# Designing a minibinder for a Ref family nuclease

The target is a Ref family recombination enhancement nuclease from Xanthomonadaceae, possibly a single domain of the full protein. Its binding site is mostly helical, with a few loop residues, and mixes nonpolar and charged side chains.

Target sequence: MKRGRSTGNQTVEEAAWIRDVKKIGCLCCMAKGYRWDEDGPLAEAHHLLSGGIRRGHLFTVGLCAWHHRGVKAVDGWSIPMHRRKLGPSLMDGSVTFRAAFGDDESLLGWQRELVKAHRRAAA

Starting binder, 63 residues: QISVIQLEALVKSLAKMNPKKYPDIKKVTVEDIKEILKKHGYYKSVNPTEEQLKQVAEMLKNQ

Backbone model:
Amino acid sequence: MKRGRSTGNQTVEEAAWIRDVKKIGCLCCMAKGYRWDEDGPLAEAHHLLSGGIRRGHLFTVGLCAWHHRGVKAVDGWSIPMHRRKLGPSLMDGSVTFRAAFGDDESLLGWQRELVKAHRRAAA
Amino acid sequence: QISVIQLEALVKSLAKMNPKKYPDIKKVTVEDIKEILKKHGYYKSVNPTEEQLKQVAEMLKNQ
Repeated sequence: MKRGRSTGNQTVEEAAWIRDVKKIGCLCCMAKGYRWDEDGPLAEAHHLLSGGIRRGHLFTVGLCAWHHRGVKAVDGWSIPMHRRKLGPSLMDGSVTFRAAFGDDESLLGWQRELVKAHRRAAA
Repeated sequence: QISVIQLEALVKSLAKMNPKKYPDIKKVTVEDIKEILKKHGYYKSVNPTEEQLKQVAEMLKNQ
């Protein structure tokens, strides 16, 4: 059976992390100055890899469908408009993506600080 | 524009990735923030205003 999906038991901590990641929103949209309300594209949990293998549920960052999968995420926008306004997607290549939005460790570090801030506001 | 809270979280996380150069986050200046964002590929995409940079530096100073 493939290991690449969230199946079966997540720890309480892992479930909370994924919930907060999705609720905070797409990091790359934030970098471009786009904050989406209820009508905007939702964040998906993008699992970071090491040597082609998922690192686990705590090693995920929030990316919208455009940044994550290179598909239309904003109603009425063409694919070239997504690229122009939101920057490159991961599907445009890792070199291009990292030049605009940093590498996996910088995104994960940013995600961790945002989760800390999110949880403090909720407390 | 990215919010100042989001930008501060980004800068803080990036500074912590190089603790030898930024051992005290409270001493990170506006010029340091620009350098950090440029080094990690965020400066062009984020395009922060000078006011945002000053606000982040002040927030880090008050950590």

The binder meets the site through its opening loop and its first and third helices. Each round mutates the template, meaning the best design so far, and is judged against it. All structures and binding outcomes here are computed, and none is measured.

## 1. What does Ile2Phe + Tyr42Phe do?

Predicted binding is reduced. In the template, binder Ile2 rests against target Met30, and Tyr42 hydrogen-bonds to the backbone of target Phe101. Phenylalanine adds bulk at the first position and lacks the hydroxyl at the second. Either could matter, but the variant has no reliable placement from which to judge.

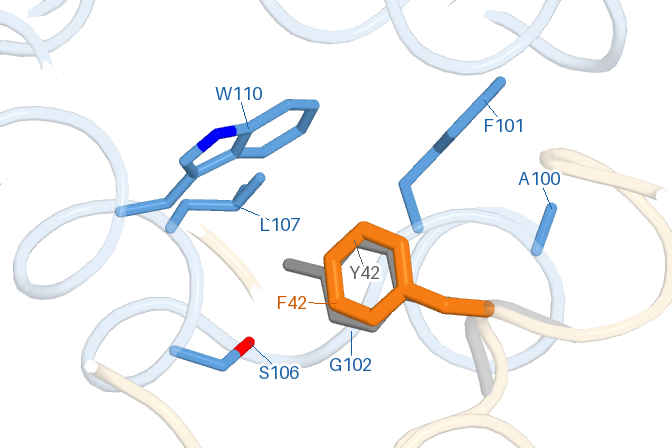
Tyr42Phe overlaid on the template's pose near target Phe101, Gly102 and Trp110, with the old side chain gray, the new one orange and target residues blue. Only one of the repeated predictions is pictured each time, with dashes for its possible hydrogen bonds; a bond that most other predictions lack is treated as absent in the text.

## 2. How does Lys12Glu + Leu14Ile fare?

The pair is predicted to destabilize the complex. Binder Lys12 lies against target Glu113 and near Arg120, while Leu14 has no steady partner. Reversing the charge might ease repulsion from Arg120 but would put two acids side by side. The variant's position is uncertain, so neither mutation can be singled out.

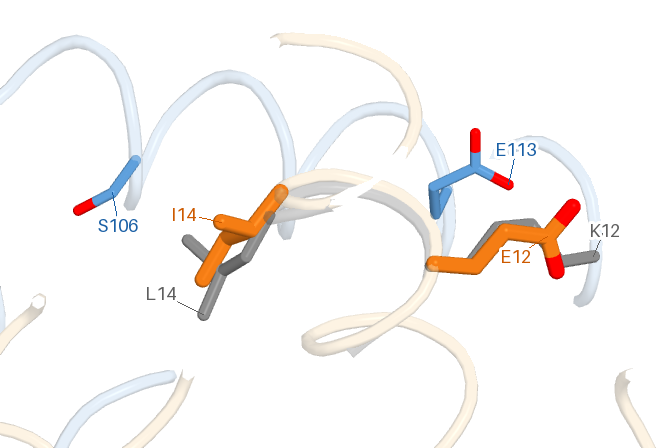
Lys12Glu + Leu14Ile overlaid on the template's pose, with target Ser106 and Glu113.

## 3. What follows from Ala9Tyr?

Predicted affinity is lower. Binder Ala9, in the first helix, sits against target Glu113 and Leu114. No dependable pose emerges with tyrosine, whose ring probably needs more room than the facing helices leave.

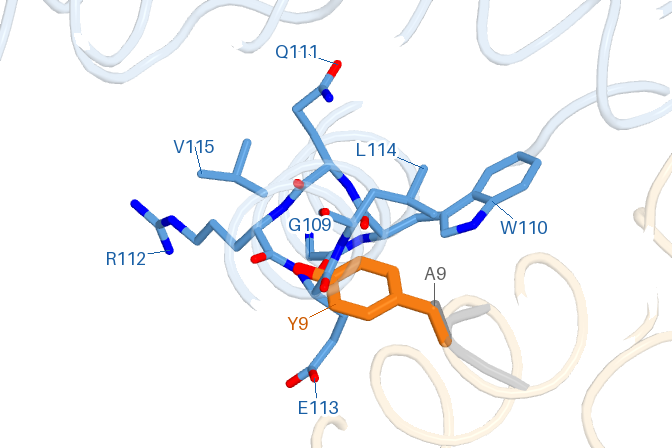
Ala9Tyr overlaid on the template's pose, beside target Trp110, Glu113 and Leu114.

## 4. What is the effect of Met17Gln + Val46Ile?

Predicted binding is greatly improved, and this design becomes the template. Binder Met17 simply touches target Ser106, whereas Gln17 hydrogen-bonds to it, an amide being a natural partner for serine. In the third helix, Ile46 keeps valine's contact with target Ala31 and offers an extra carbon for packing. Either or both could account for the gain.

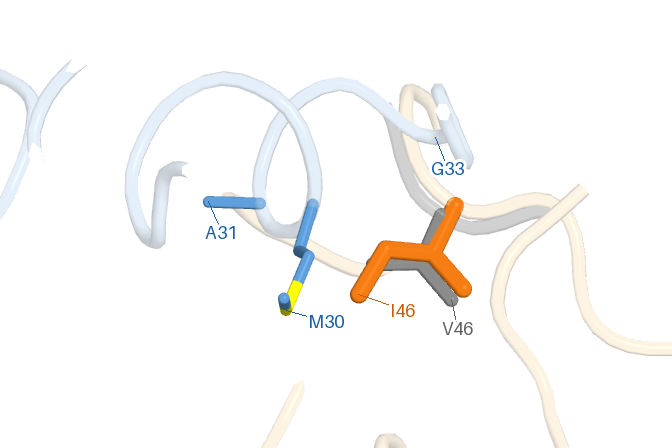
Val46Ile near target Met30, Ala31 and Gly33, with the old binder overlaid on the new pose.

## 5. Does Lys26Arg + Asn62Gln matter?

The pair is expected to enhance affinity, and both mutations are carried forward. Binder positions 26, in a loop, and 62, in the fourth helix, make no steady target contact before or after. Elsewhere, binder Ser3 comes to rest against target Arg35, but the contacts do not explain how these mutations help.

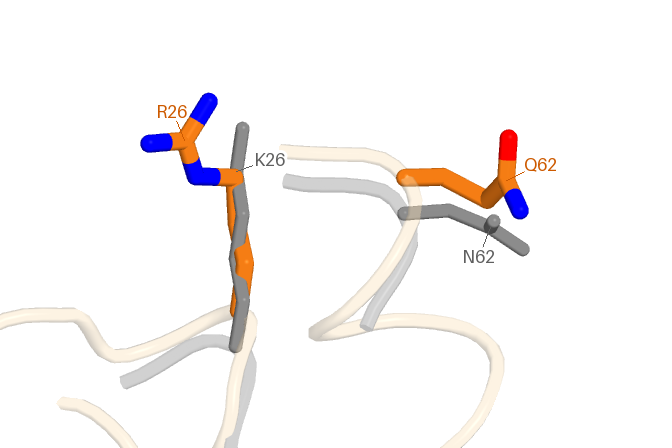
Lys26Arg + Asn62Gln, with no target residue close enough to draw.

## 6. What happens with Ile2Ser + Leu10Val?

The modelled interface deteriorates sharply. In the template, binder Ile2 covers target Met30 and Gly33, and Leu10 leans on target Trp110. Both replacements are smaller, and serine is also polar. Lost nonpolar packing is a plausible cause, though the variant cannot be placed with confidence.

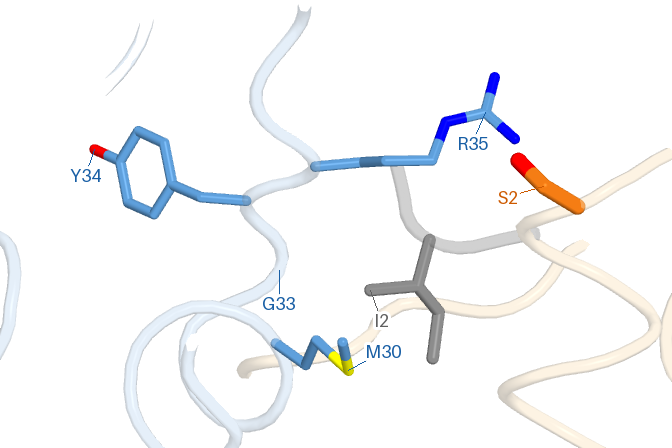
Ile2Ser overlaid on the template's pose, near target Met30, Gly33 and Arg35.

## 7. Where does Gln6Tyr + Gln63Leu lead?

Predicted binding is reduced. Binder Tyr6 keeps glutamine's contacts with target Met30 and Leu114, reaches Ile24 and His118, and hydrogen-bonds to the latter. Position 63, at the binder's tip, stays clear of the target.

Meanwhile, the opening loop loses ground: Gln1 and Ile2 part from target Gly33, and Ser3 from Arg35. The ring may gain its own contacts at the loop's expense.

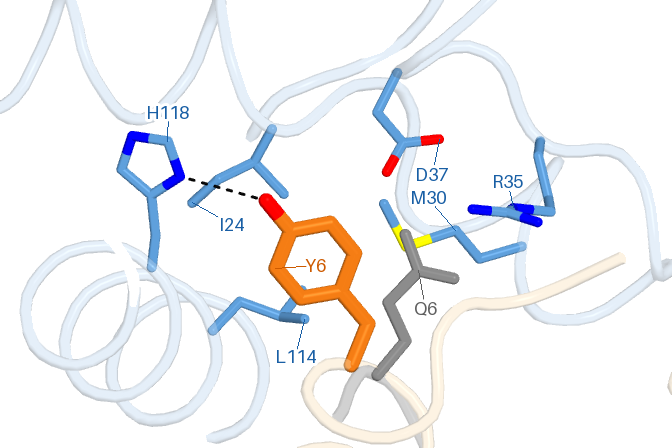
Gln6Tyr among target Ile24, Met30, Leu114 and His118.

## 8. What does Tyr42Thr change?

Predicted affinity is much lower. Binder Thr42 still touches target Ala31, but tyrosine's hydrogen bond to the Phe101 backbone is gone, as is the one from binder Gln17 to target Ser106. Threonine has a hydroxyl but probably lacks the reach. Together with round 1, this suggests that the position needs a hydroxyl held well out from the helix.

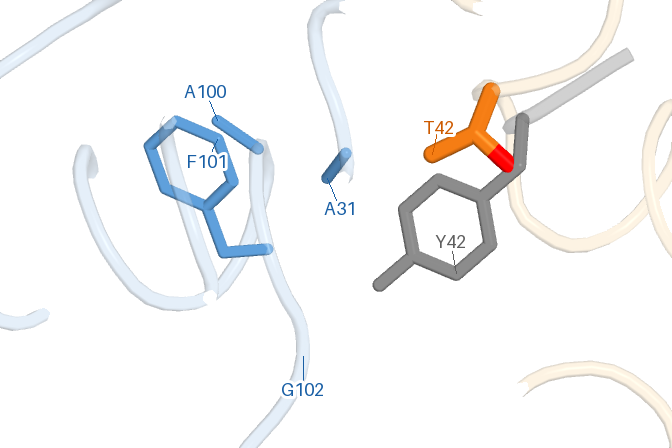
Tyr42Thr with target Ala31, Ala100, Phe101 and Gly102.

## 9. How does the complex respond to Ile5Val + Leu10Val?

These mutations are predicted to destabilize it strongly, and no trustworthy pose results. Binder Ile5 only grazes target Ala117 in the template, whereas Leu10 sits against Trp110. That makes the shortening of Leu10 the likelier cause, although the two are not separated.

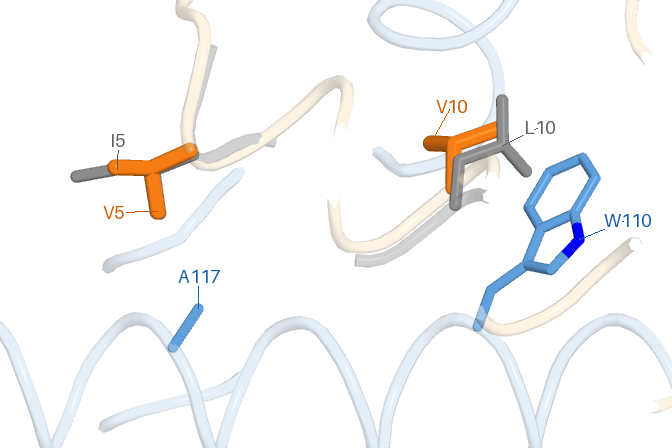
Ile5Val + Leu10Val with target Ala117 and Trp110.

## 10. What comes of Gln1Arg + Ala9Gly?

The pair is expected to reduce affinity greatly, and the binder's placement becomes uncertain. Binder Gln1 bonds to target Gly33 backbone to backbone, which arginine could in principle do too. Glycine removes the methyl group that Ala9 sets against target Glu113 and Leu114, and it tends to loosen helices. Position 9 is thus suspect, but the added charge may contribute.

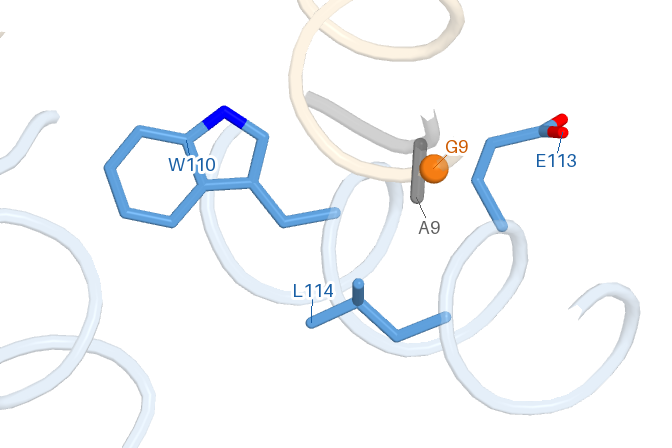
Ala9Gly facing target Trp110, Glu113 and Leu114.

## 11. What is the result of Leu10Glu?

Predicted binding is sharply reduced, with no convincing docked position. Binder Leu10 presents a nonpolar surface to the ring of target Trp110, and burying a carboxylate there would probably be costly. This mutation stands alone, so it shows directly that the prediction is sensitive to position 10.

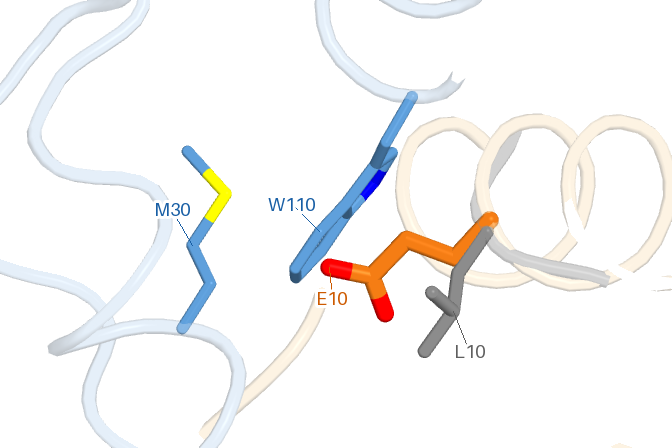
Leu10Glu overlaid on the template's pose, near target Met30 and Trp110.

## 12. What difference does Ser45Thr make?

The modelled interface improves markedly, giving a new template. Binder Ser45, in the third helix, touches target Lys32 and hydrogen-bonds to the backbone of Ala31. Thr45 bonds to the backbone of Ala100 instead and nestles among Ala31, Lys32 and Phe101. Its added methyl group seems to fill space while its hydroxyl stays in use.

Other contacts shift too. Target Trp110 gains packing from binder Ile2 and a hydrogen bond from the Gln6 backbone, and binder Ser13 moves its packing from Trp110 to Gly109. Binder Ile2 leaves target Gly33, and Tyr42 leaves target Ala31.

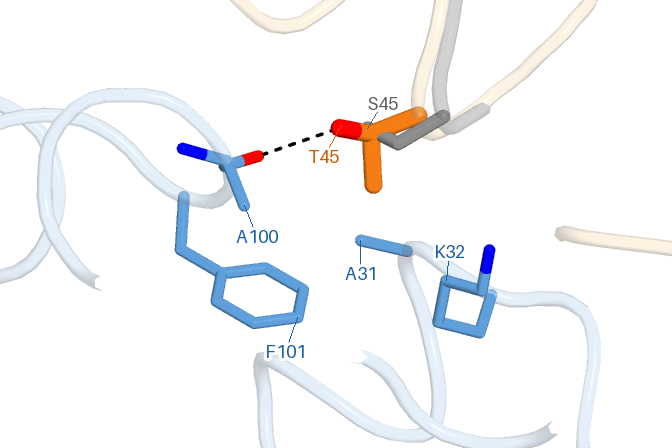
Ser45Thr among target Ala31, Lys32, Ala100 and Phe101, with the old binder overlaid on the new pose.

## 13. How does Ser3Val + Leu10Gly turn out?

Predicted affinity falls steeply, and the variant has no well-defined pose. Valine puts a nonpolar group where binder Ser3 meets target Arg35. Glycine removes the whole side chain that Leu10 lays against target Trp110. The latter fits the earlier losses at position 10, though Ser3Val may share responsibility.

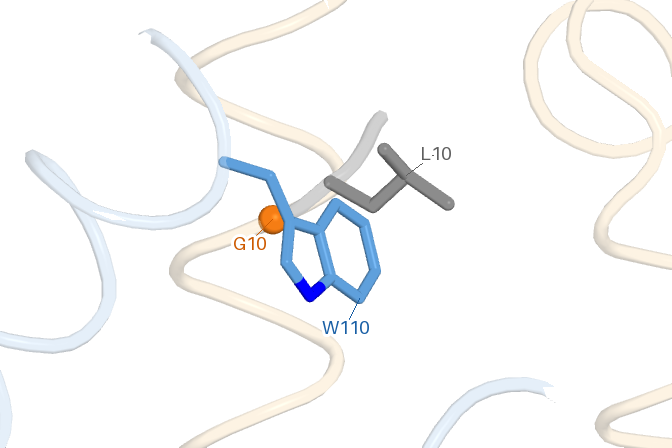
Leu10Gly opposite target Trp110.

## 14. What does Leu14Phe + Ile46Leu bring?

The pair is predicted to destabilize the complex substantially. Binder Leu14 now rests on target Ser106, which Phe14 only brushes. Leu46 keeps isoleucine's contact with target Ala31.

Binder Gln6 picks up target Arg35 and Tyr42 regains Ala31, but Tyr42 loses its packing against Phe101 and Gly102, and Ile2 leaves Met30. Binder Lys12 also nears the like-charged target Arg120. The new shapes appear to change how the binder sits.

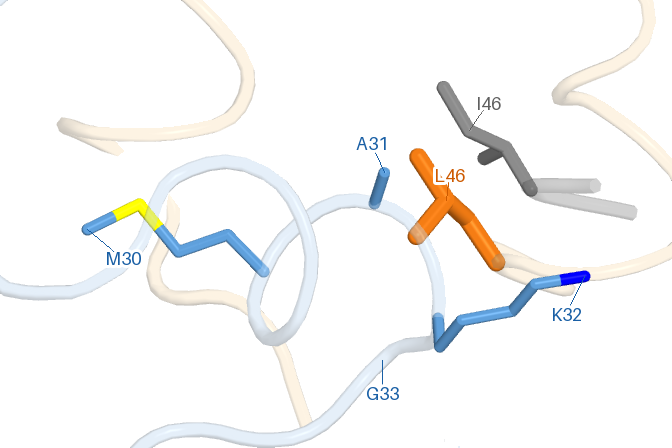
Ile46Leu beside target Met30, Ala31, Lys32 and Gly33.

## 15. What happens under Gln6Phe + Ile46Leu?

Predicted binding is again much reduced. Binder Phe6 keeps target Met30 and adds Arg35 and Leu114, but the backbone hydrogen bond to Trp110 disappears. Leu46 still meets target Ala31. Among other shifts, binder Ile2 loses target Met30 and Trp110, and Leu14 loses Ser106.

As in round 7, a ring at position 6 accompanies a disturbed opening loop. However, Ile46Leu also appears in round 14's loss and could be responsible.

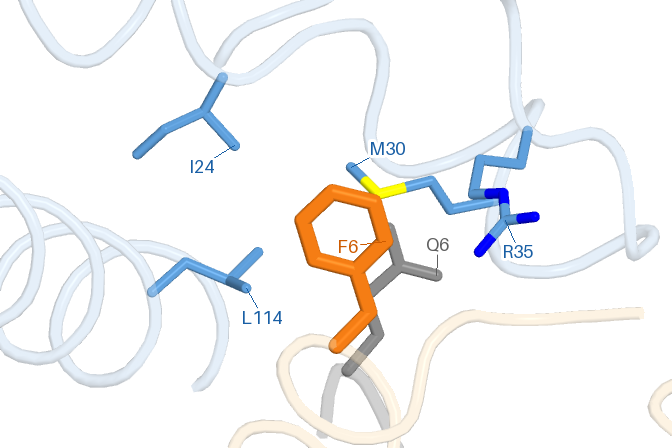
Gln6Phe among target Ile24, Met30, Arg35 and Leu114.

## 16. What is the outcome of Thr45Ser + Ile46Val?

Restoring these starting residues is expected to reduce affinity greatly. Binder Ser45 returns to bonding with the target Ala31 backbone, giving up Ala100 and Phe101, while Val46 still touches Ala31. The contacts that binder Ile2 and Gln6 make with target Trp110 vanish. This largely reverses round 12 and supports the value of threonine, though valine may add to the loss.

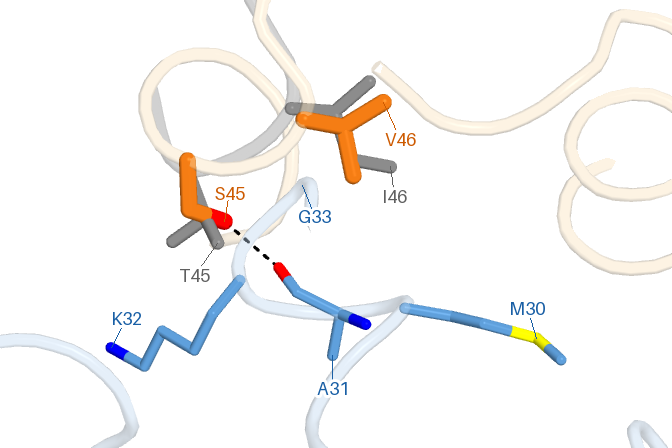
Thr45Ser + Ile46Val near target Ala31 and Lys32, with the old binder overlaid on the new pose.

## 17. How does Ile2Ala + Leu10Val behave?

The modelled interface deteriorates severely. Binder Ala2 has no steady partner, whereas isoleucine spans target Met30 and Trp110. Val10 still reaches Trp110, but the pose shifts, breaking the backbone hydrogen bonds from binder Gln1 to target Gly33 and from Gln6 to Trp110. A new salt bridge between binder Glu8 and target Arg120 does not compensate. The larger nonpolar side chains probably help hold the binder in register.

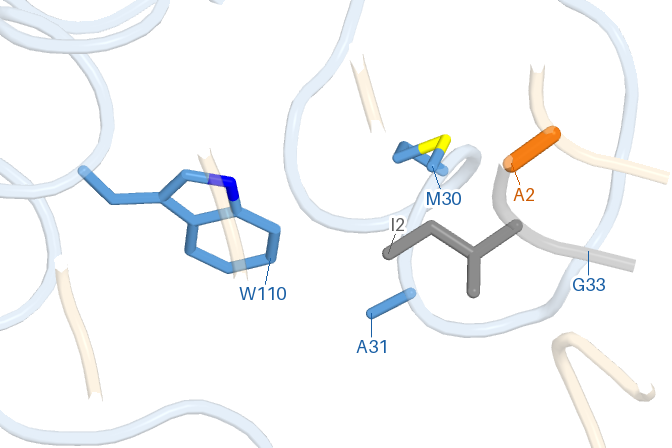
Ile2Ala near target Met30, Gly33 and Trp110.

## 18. What does Ala9Val + Ile46Val do?

Predicted affinity is far lower. Both valines keep their predecessors' partners: target Glu113 and Leu114 for binder position 9, and target Ala31 for position 46. Yet binder Ile2 and Gln6 lose hold of target Trp110, and Lys12 leaves Glu113, even as other contacts form, including a hydrogen bond from binder His40 to target Ser106. Extra bulk at position 9 may nudge the helix aside, or Val46 may pack less well.

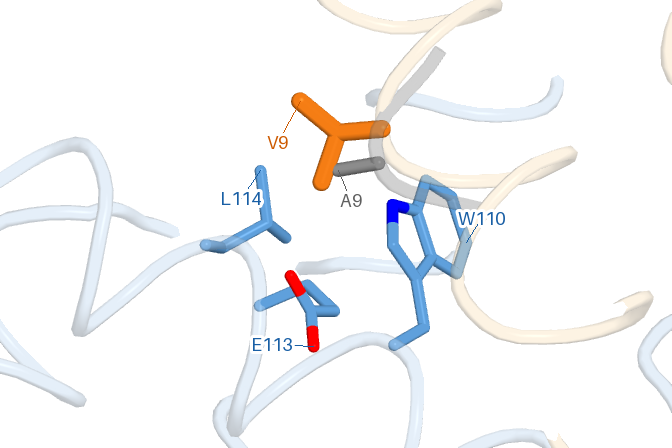
Ala9Val against target Trp110, Glu113 and Leu114.

## 19. What effect does Ile25Val have?

Predicted binding is essentially unchanged, and the template keeps Ile25. This binder loop position has no steady target contact with either residue, so trimming one carbon plausibly matters little.

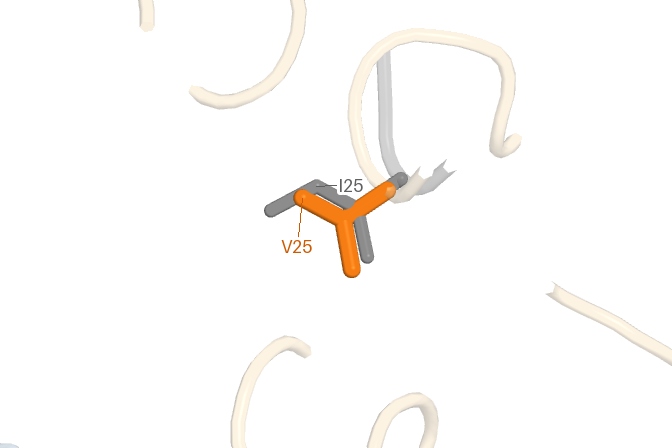
Ile25Val, with no target residue close enough to draw.

## Which design comes out best?

The round 12 design does, carrying Met17Gln + Lys26Arg + Ser45Thr + Val46Ile + Asn62Gln. Its interface is confidently modelled, and its predicted binding is greatly improved over the start.

Final binder: QISVIQLEALVKSLAKQNPKKYPDIRKVTVEDIKEILKKHGYYKTINPTEEQLKQVAEMLKQQ

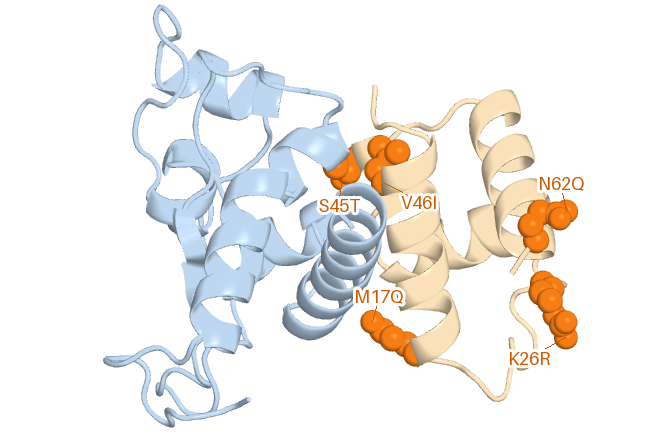
The whole final complex, with the target pale blue, the binder pale orange and side chains that differ from the start as orange spheres.

## What does this target want from a binder?

The predictions favor nonpolar packing around target Met30 and Trp110, supplied by binder Ile2 and Leu10. Along the first helix, they favor a small alanine at position 9 against target Glu113 and Leu114, and glutamine at position 6, whose backbone bonds to Trp110. Binder Lys12 and Lys16 flank target Glu113, with Lys16 forming a salt bridge, while Gln17 gives target Ser106 a polar partner.

On the third helix, they favor side chains that both pack and hydrogen-bond to the target's backbone: Tyr42 to Phe101, and Thr45 to Ala100. Threonine is the one gain traced to a single mutation. Beside it, isoleucine is the preferred residue at position 46, against target Ala31.

The predictions disfavor an acid at binder position 10, tyrosine at 9 and a short side chain at 42. On the weaker evidence of paired mutations, they also disfavor shrinking Ile2 or Leu10, rings at 2, 6 or 14, glycine or valine at 9, and leucine or valine at 46. Overall, they favor modest changes that fill space while preserving the opening loop's hold on the target.